# A nanobody against bacterial adenylosuccinate lyase

Starting nanobody: QVQLVESGGGLVQAGGSLRLSCGASGTDLFIPRAGWYRQASGKQRELVASIRSKGDTKYADSVKGRFTISRDNAKNTVYLQMNSLKPEDTAVYYCKALIYYDGTYKSYWGQGTQVTVSS

Target, from bacterial adenylosuccinate lyase: MIKRYTLPEMGHVWSEVNKFQKWLDVEIAICRAWNKLGKIPDKALKEIEEKTYIDEKVVERIHELDKIYNHDVLAFVTAVAEQVGENGRYIHLGITSSDVIDTALGLLMREAIDILLKDIDELLPVLEENAFKYKETVMMGRPMEFMQNLWFWAKVCTLV

A model of the two together, with the target as the first chain:
Amino acid sequence: MIKRYTLPEMGHVWSEVNKFQKWLDVEIAICRAWNKLGKIPDKALKEIEEKTYIDEKVVERIHELDKIYNHDVLAFVTAVAEQVGENGRYIHLGITSSDVIDTALGLLMREAIDILLKDIDELLPVLEENAFKYKETVMMGRPMEFMQNLWFWAKVCTLV
Amino acid sequence: QVQLVESGGGLVQAGGSLRLSCGASGTDLFIPRAGWYRQASGKQRELVASIRSKGDTKYADSVKGRFTISRDNAKNTVYLQMNSLKPEDTAVYYCKALIYYDGTYKSYWGQGTQVTVSS
């Protein structure tokens, strides 16, 4: 129901696929940090970066595992670890479920805000042009009824 | 109804360049991730390059520095610029995209485009 009023890009942001993608982005960033500290070998990090991914089938696998574990982060970590074999043991090293979820929420919020800012950037020139046209009409001495409409549009442009 | 169509393959001499394109047909779709795979005769299909909507890229070691993946989100199109081509780059190149459409995700493959590099 709500999806018919949601642009595809924003609909993607709040999807399960994108949620788990942000969890994976956090896990990979942690693996990179451990690699710089010497805790994860270069070959292991490379394999993790190259082989891990989230798509609709991986989300189905996470749900299957969640039915068994009743623990969504454990299900997620297990599903992505399956993609890399032995080197999967390095995924989620030294962090908690809350570290992943809270950081990933920040990434999701940033992605949503970036979309809104892009839309605002595209909207501002259109509003500015309409405000300019309305200002020119007032200078031509249009009726009072028209003046109320101009005041409304000028107010809208200043609120943006 | 969503389809991926590859183009830009062909025959080229070693050291030459080709640019592959992969366009998604349809409206009201979003492509969070897309990439190129290749399959040489008698070999398994391998990832060549991938790109996310936010611009993050991955490359196979064998193509780093020679191939560049890019995307045009307005056209729902992904490109692979292949420079300094070698005979071992000869393969059928497939586009793959994860597509968000009508509230759901699906992965799609293109039909493939042949790239042949002569020595």

All structures were modelled and all effects on binding predicted from them, with nothing measured. Residues are numbered sequentially along each chain, not by an antibody convention.

The starting binder laid F30 and P32 of CDR1, and Y100 and Y105 of CDR3, against the largely helical target stretch from P8 to V17. Its R33, L98 and S107 met target I54, D55 and E56, respectively. In CDR2, R52 and K54 paired with target D25 and K58 hydrogen-bonded to the backbone of target E49 and T52, while framework D61 paired with target K46.

1. The first design changed S to T at position 107, where serine hydrogen-bonded to target E56 through both backbone and side chain. Modelled in complex with the target, the variant seemed no different as a binder, and the starting design was retained. Threonine made both bonds, as its similar hydroxyl group would suggest.

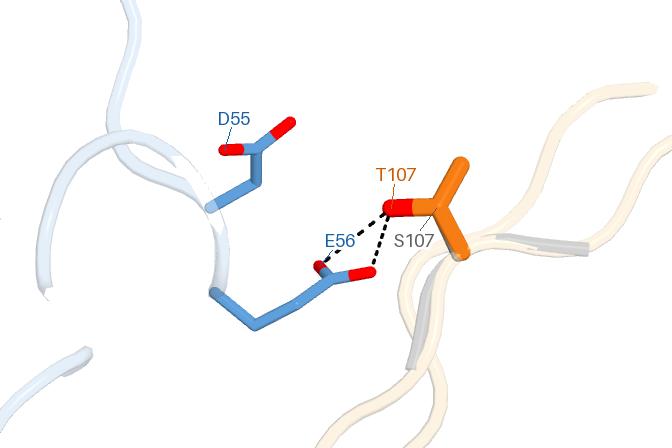
S to T at position 107 beside target D55 and E56, with the old side chain gray, the new one orange and target residues blue. Here and below, any dashes link polar atoms that lie close in one sampled model; the text follows the consensus of the predictions, so the two can differ.

2. Two CDR2 mutations came together, R to Q at position 52 and K to R at position 54. Both old residues formed salt bridges with target D25, and R52 also lay against target Q21, near K22. This binder was predicted to stick far worse than the best design so far. It could not be placed reliably, and neither mutation could be singled out.

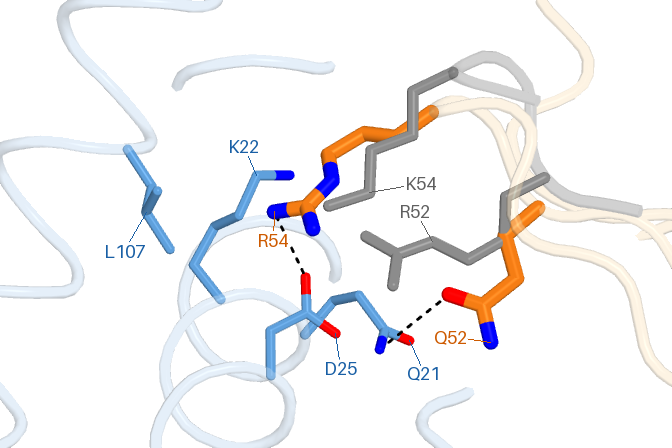
R to Q at position 52 and K to R at position 54, with target Q21, K22, D25 and L107.

3. The mutation K to N at position 54 replaced one of the two partners of target D25. The prediction was a gain in binding, and this became the best design so far. Asparagine made no lasting contact, so the salt bridge appeared dispensable, although the contacts did not explain the gain.

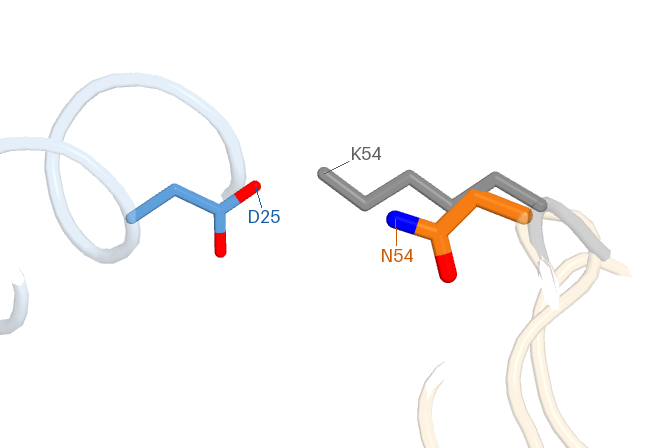
K to N at position 54, with target D25.

4. This design combined F to K at position 30 with Y to N at position 100. The two rings had together covered target P8, E9, G11 and H12. So changed, the binder was expected to bind far worse. No dependable complex emerged, perhaps because two polar side chains could not replace the aromatic cover over this helix.

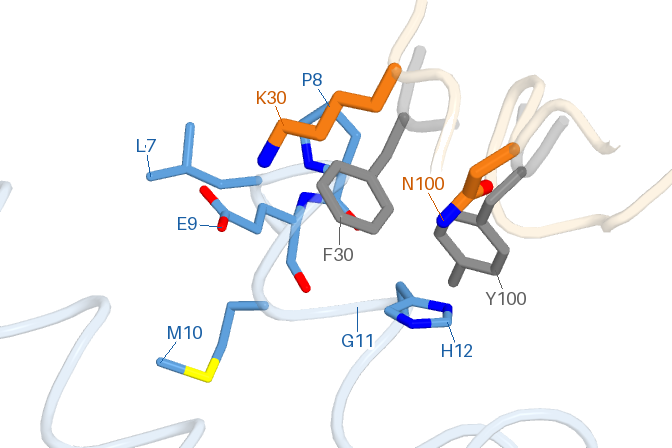
F to K at position 30 and Y to N at position 100, overlaid on the earlier pose, with target L7 through H12.

5. The mutation Y to F at position 100 removed only the hydroxyl from the ring lying on target P8, G11 and H12. The modelled variant appeared to be a weaker binder. Phenylalanine touched the same three residues, suggesting that the hydroxyl contributed something the contacts did not reveal.

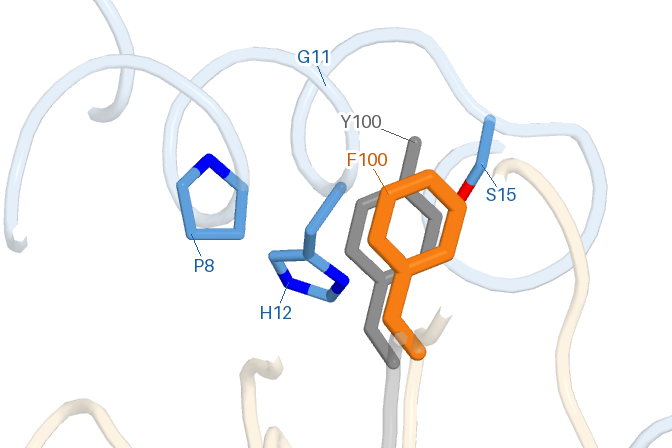
Y to F at position 100, with target P8, G11, H12 and S15.

6. In CDR1, L to P at position 29 replaced a residue that only grazed target P8. The binder bearing it was predicted to hold less well than the best design so far. Proline had no persistent contact, and its rigid backbone may have disturbed the loop carrying binder F30.

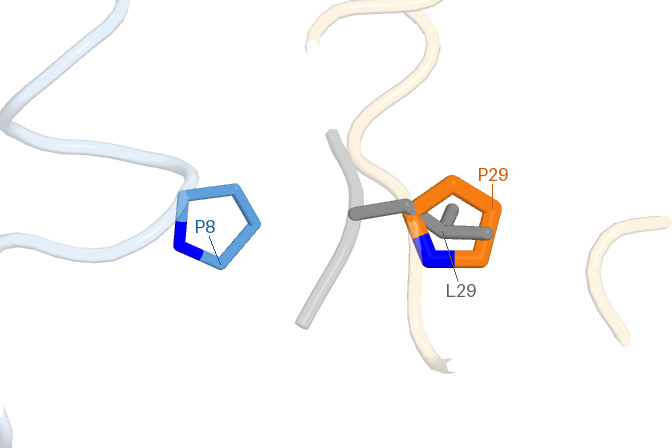
L to P at position 29, with target P8.

7. Next came R to H at position 33 with S to H at position 107. Arginine had hydrogen-bonded to the backbone of target I54, and serine to target E56. The computed verdict was a large loss of binding, with no trustworthy arrangement of the complex. A ring may have been too bulky at position 107, but the two effects were not separated.

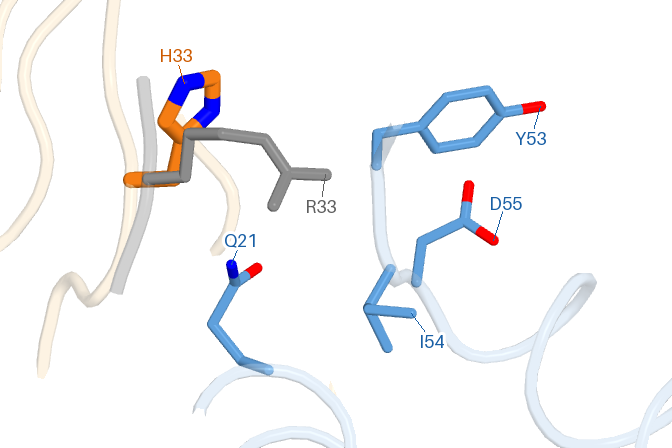
R to H at position 33, with target Q21, Y53, I54 and D55.

8. The single mutation S to Y at position 107 again replaced the serine doubly bonded to target E56. With tyrosine there, the binder was expected to bind far worse, and its placement became uncertain. Since threonine had been tolerated, the likely need was a side chain small enough to let the backbone approach the target.

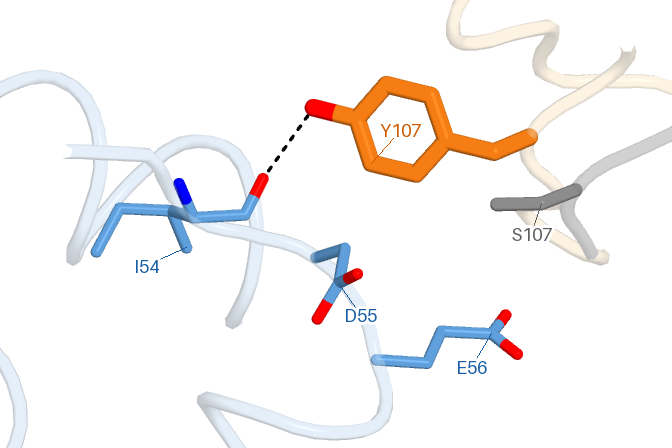
S to Y at position 107, with target I54, D55 and E56.

9. This design changed D to S at position 102. The aspartate's backbone had initially bonded to target K3, but it had no regular partner in the best design so far. In the model, the variant seemed a weaker binder. Serine found no partner either, and binder Y105 lost its bond to the backbone of target H12, hinting at an indirect effect on the shape of CDR3.

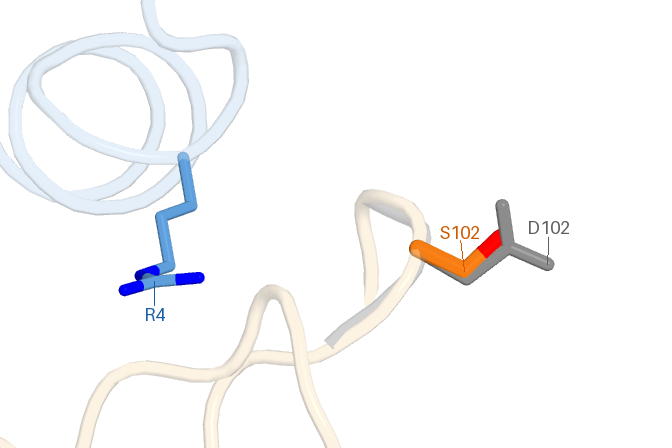
D to S at position 102, with target R4.

10. The mutations P to Y at position 32 and Y to L at position 100 altered two residues resting on target H12, the latter also on P8 and G11. This binder was predicted to stick far worse than the best design so far, and no clear binding mode emerged. Crowding at position 32 and loss of the flat ring at position 100 were both plausible causes.

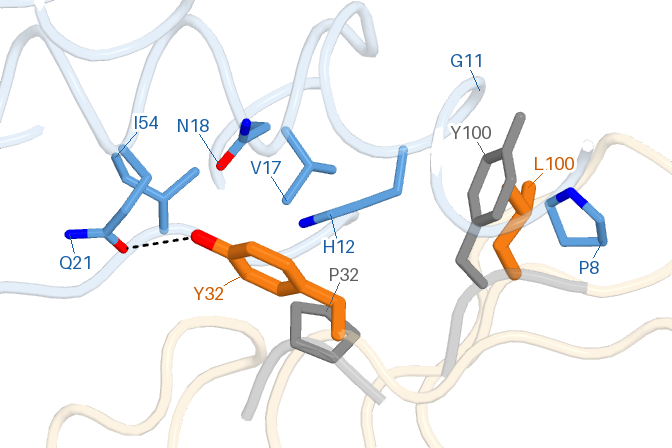
P to Y at position 32 and Y to L at position 100, with target residues including P8, G11, H12 and V17.

11. Here Y to D at position 105 accompanied S to T at position 107. Tyrosine had hydrogen-bonded to target H12 and S15 and lain against both and V17, while serine bonded to target E56. The prediction was a gain in binding, and both mutations were carried forward. Aspartate still bonded to target H12 and S15 and touched V17, and threonine kept both bonds to target E56. The bond to the backbone of target H12 disappeared, as did the contacts of binder K58 with target T52 and binder L98 with target D55. Because threonine alone had been neutral earlier, aspartate probably supplied the gain, perhaps as a better hydrogen-bond acceptor.

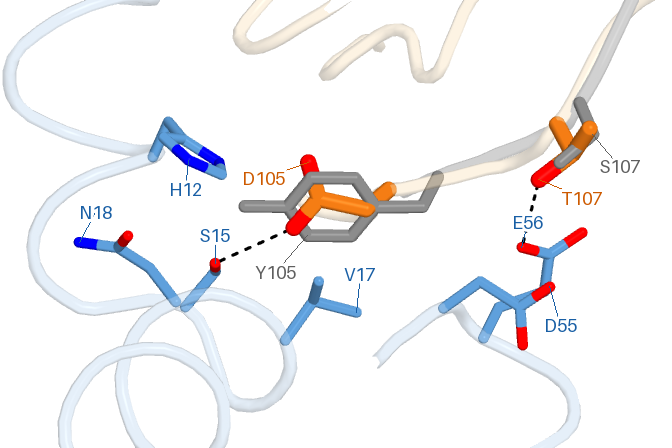
Y to D at position 105 and S to T at position 107, with target H12, S15, V17, N18, D55 and E56.

12. This design paired D to Y at position 28 with Y to L at position 100. Aspartate had only brushed target P8, whereas tyrosine now covered target P8, G11, H12 and S15. Given these mutations, the binder was expected to bind far worse, and its position was unresolved. The leucine shared with design 10 was the natural suspect, though it had not been tested alone.

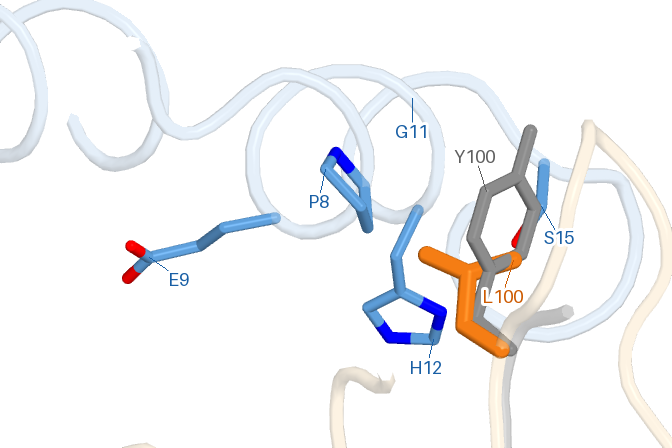
Y to L at position 100, overlaid on the earlier pose, with target P8, E9, G11, H12 and S15.

13. The mutations F to N at position 30 and K to N at position 106 replaced a ring lying on target P8, E9 and H12 and a lysine that scarcely reached target E56. The modelled variant seemed a far weaker binder and had no reliable orientation. Loss of the ring was the likelier cause, given its broader contact, but this remained an inference.

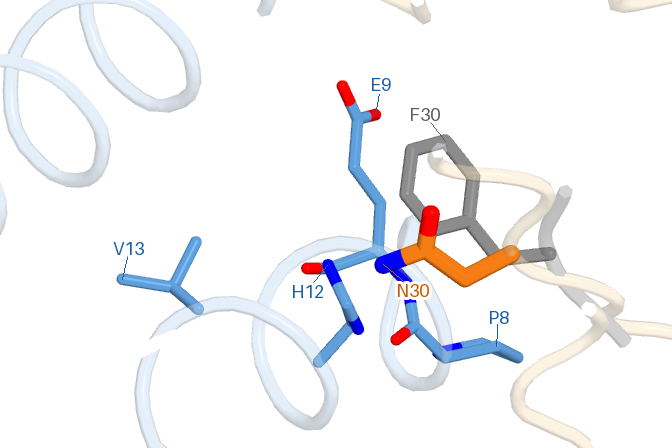
F to N at position 30, overlaid on the earlier pose, with target P8, E9, H12 and V13.

14. Next, P to M at position 32 joined Y to S at position 100. Proline had touched target H12, and tyrosine target P8, G11, H12 and S15. This binder was predicted to hold far less well than the best design so far. Methionine reached target H12 and V17, but serine made no stable contact, and binder D105 lost its bond to target H12. Serine was probably too small to fill the ring's place.

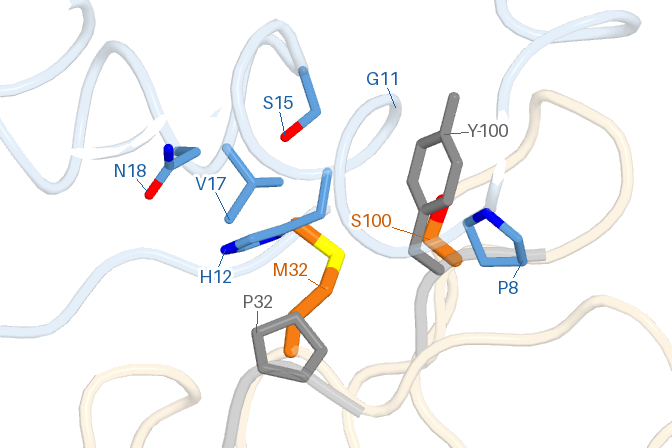
P to M at position 32 and Y to S at position 100, with target P8, G11, H12, S15, V17 and N18.

15. This design combined F to Y at position 30 with R to T at position 33. Phenylalanine had covered target P8, E9 and H12, and arginine had bonded to the backbone of target I54. The computed verdict was a gain in binding, making this the best design so far. Tyrosine preserved the ring contacts, threonine had no regular partner, and binder K58 regained its bond to the backbone of target T52. Neither mutation could be credited alone.

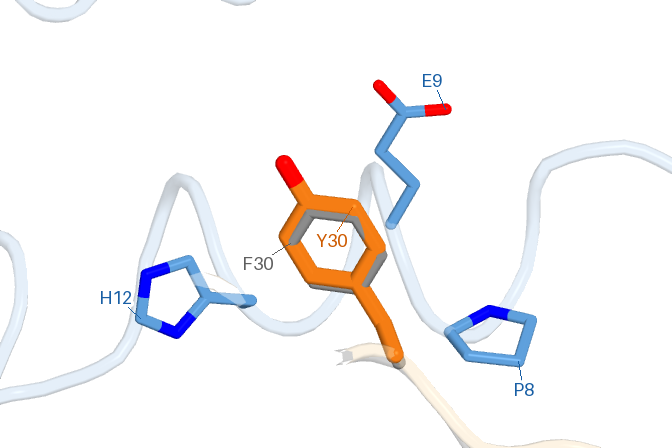
F to Y at position 30, with target P8, E9 and H12.

16. The mutations S to P at position 53 and Y to N at position 100 replaced a serine without lasting contacts and the ring over target P8, G11, H12 and S15. The resulting binder was expected to bind far worse. Proline skimmed target H12 and E111, asparagine retained only target P8 and H12, and binder K58 released target T52. Reduced cover, a distorted CDR2 or both may have been responsible.

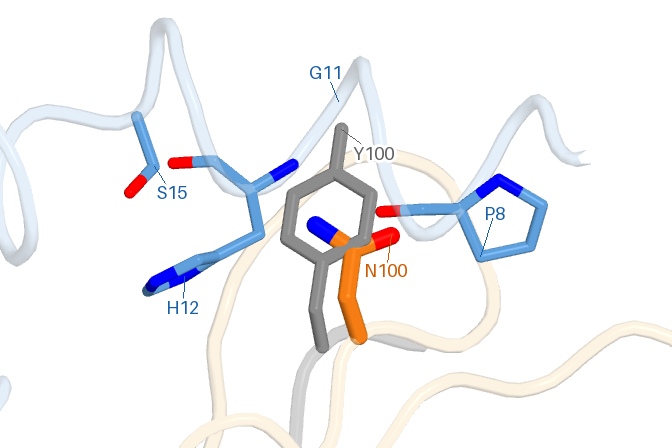
Y to N at position 100, with target P8, G11, H12 and S15.

17. Here L to N at position 29 came with R to K at position 52. Leucine had grazed target P8, while arginine lay on target Q21 and paired with D25. The modelled variant appeared to be a weaker binder. Asparagine still grazed target P8, but lysine hardly reached target Q21 and D25. Binder K58 lost its bond to target T52, and binder D61 no longer sat near the like-charged target E50. Positive charge alone may not have replaced arginine's reach and flat guanidinium group.

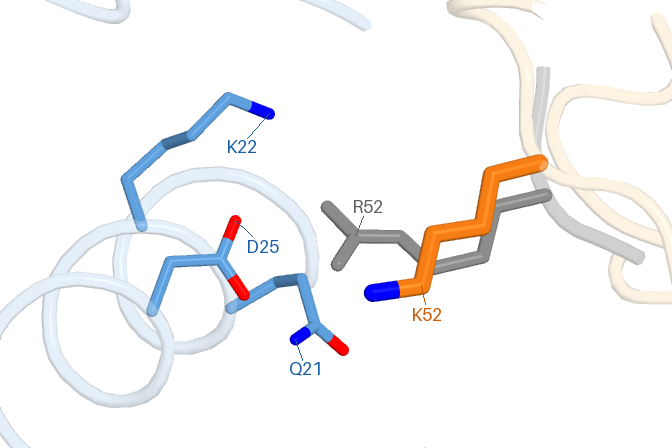
R to K at position 52, with target Q21, K22 and D25.

Design 15 was the best overall, with a confidently modelled interface and predicted binding far better than at the start. It carried F to Y at position 30, R to T at position 33, K to N at position 54, Y to D at position 105 and S to T at position 107.

Final nanobody: QVQLVESGGGLVQAGGSLRLSCGASGTDLYIPTAGWYRQASGKQRELVASIRSNGDTKYADSVKGRFTISRDNAKNTVYLQMNSLKPEDTAVYYCKALIYYDGTDKTYWGQGTQVTVSS

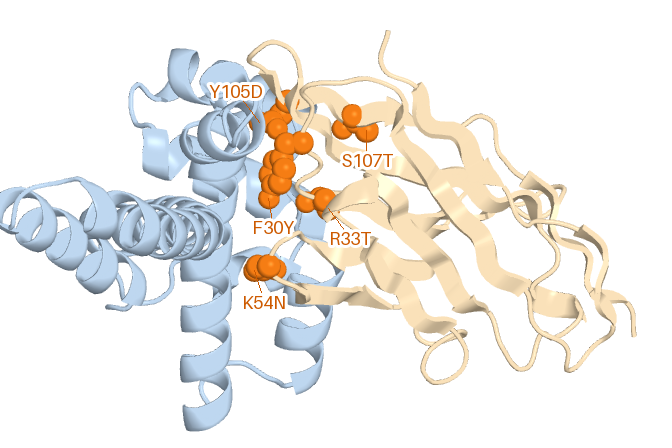
The whole final complex, with the target pale blue, the binder pale orange and the side chains that differ from the start as orange spheres.

The predictions favored aromatic cover over the target helix from P8 to H12, supplied by tyrosine at binder position 100 and tyrosine or phenylalanine at 30, with proline retained at 32. Around this patch they favored aspartate at 105 for target H12 and S15, serine or threonine at 107 for target E56, and arginine at 52 for target Q21 and D25. Binder K58 and D61 added polar contacts but were never varied, and positions 33 and 54 did not need a positive charge.

The predictions disfavored a bulky ring at binder position 107, proline at 29, serine at 102 and even removal of the hydroxyl at 100. The most recurrent warning was against losing the ring at 30 or 100: although always accompanied by a second mutation, that change came with a large predicted loss every time.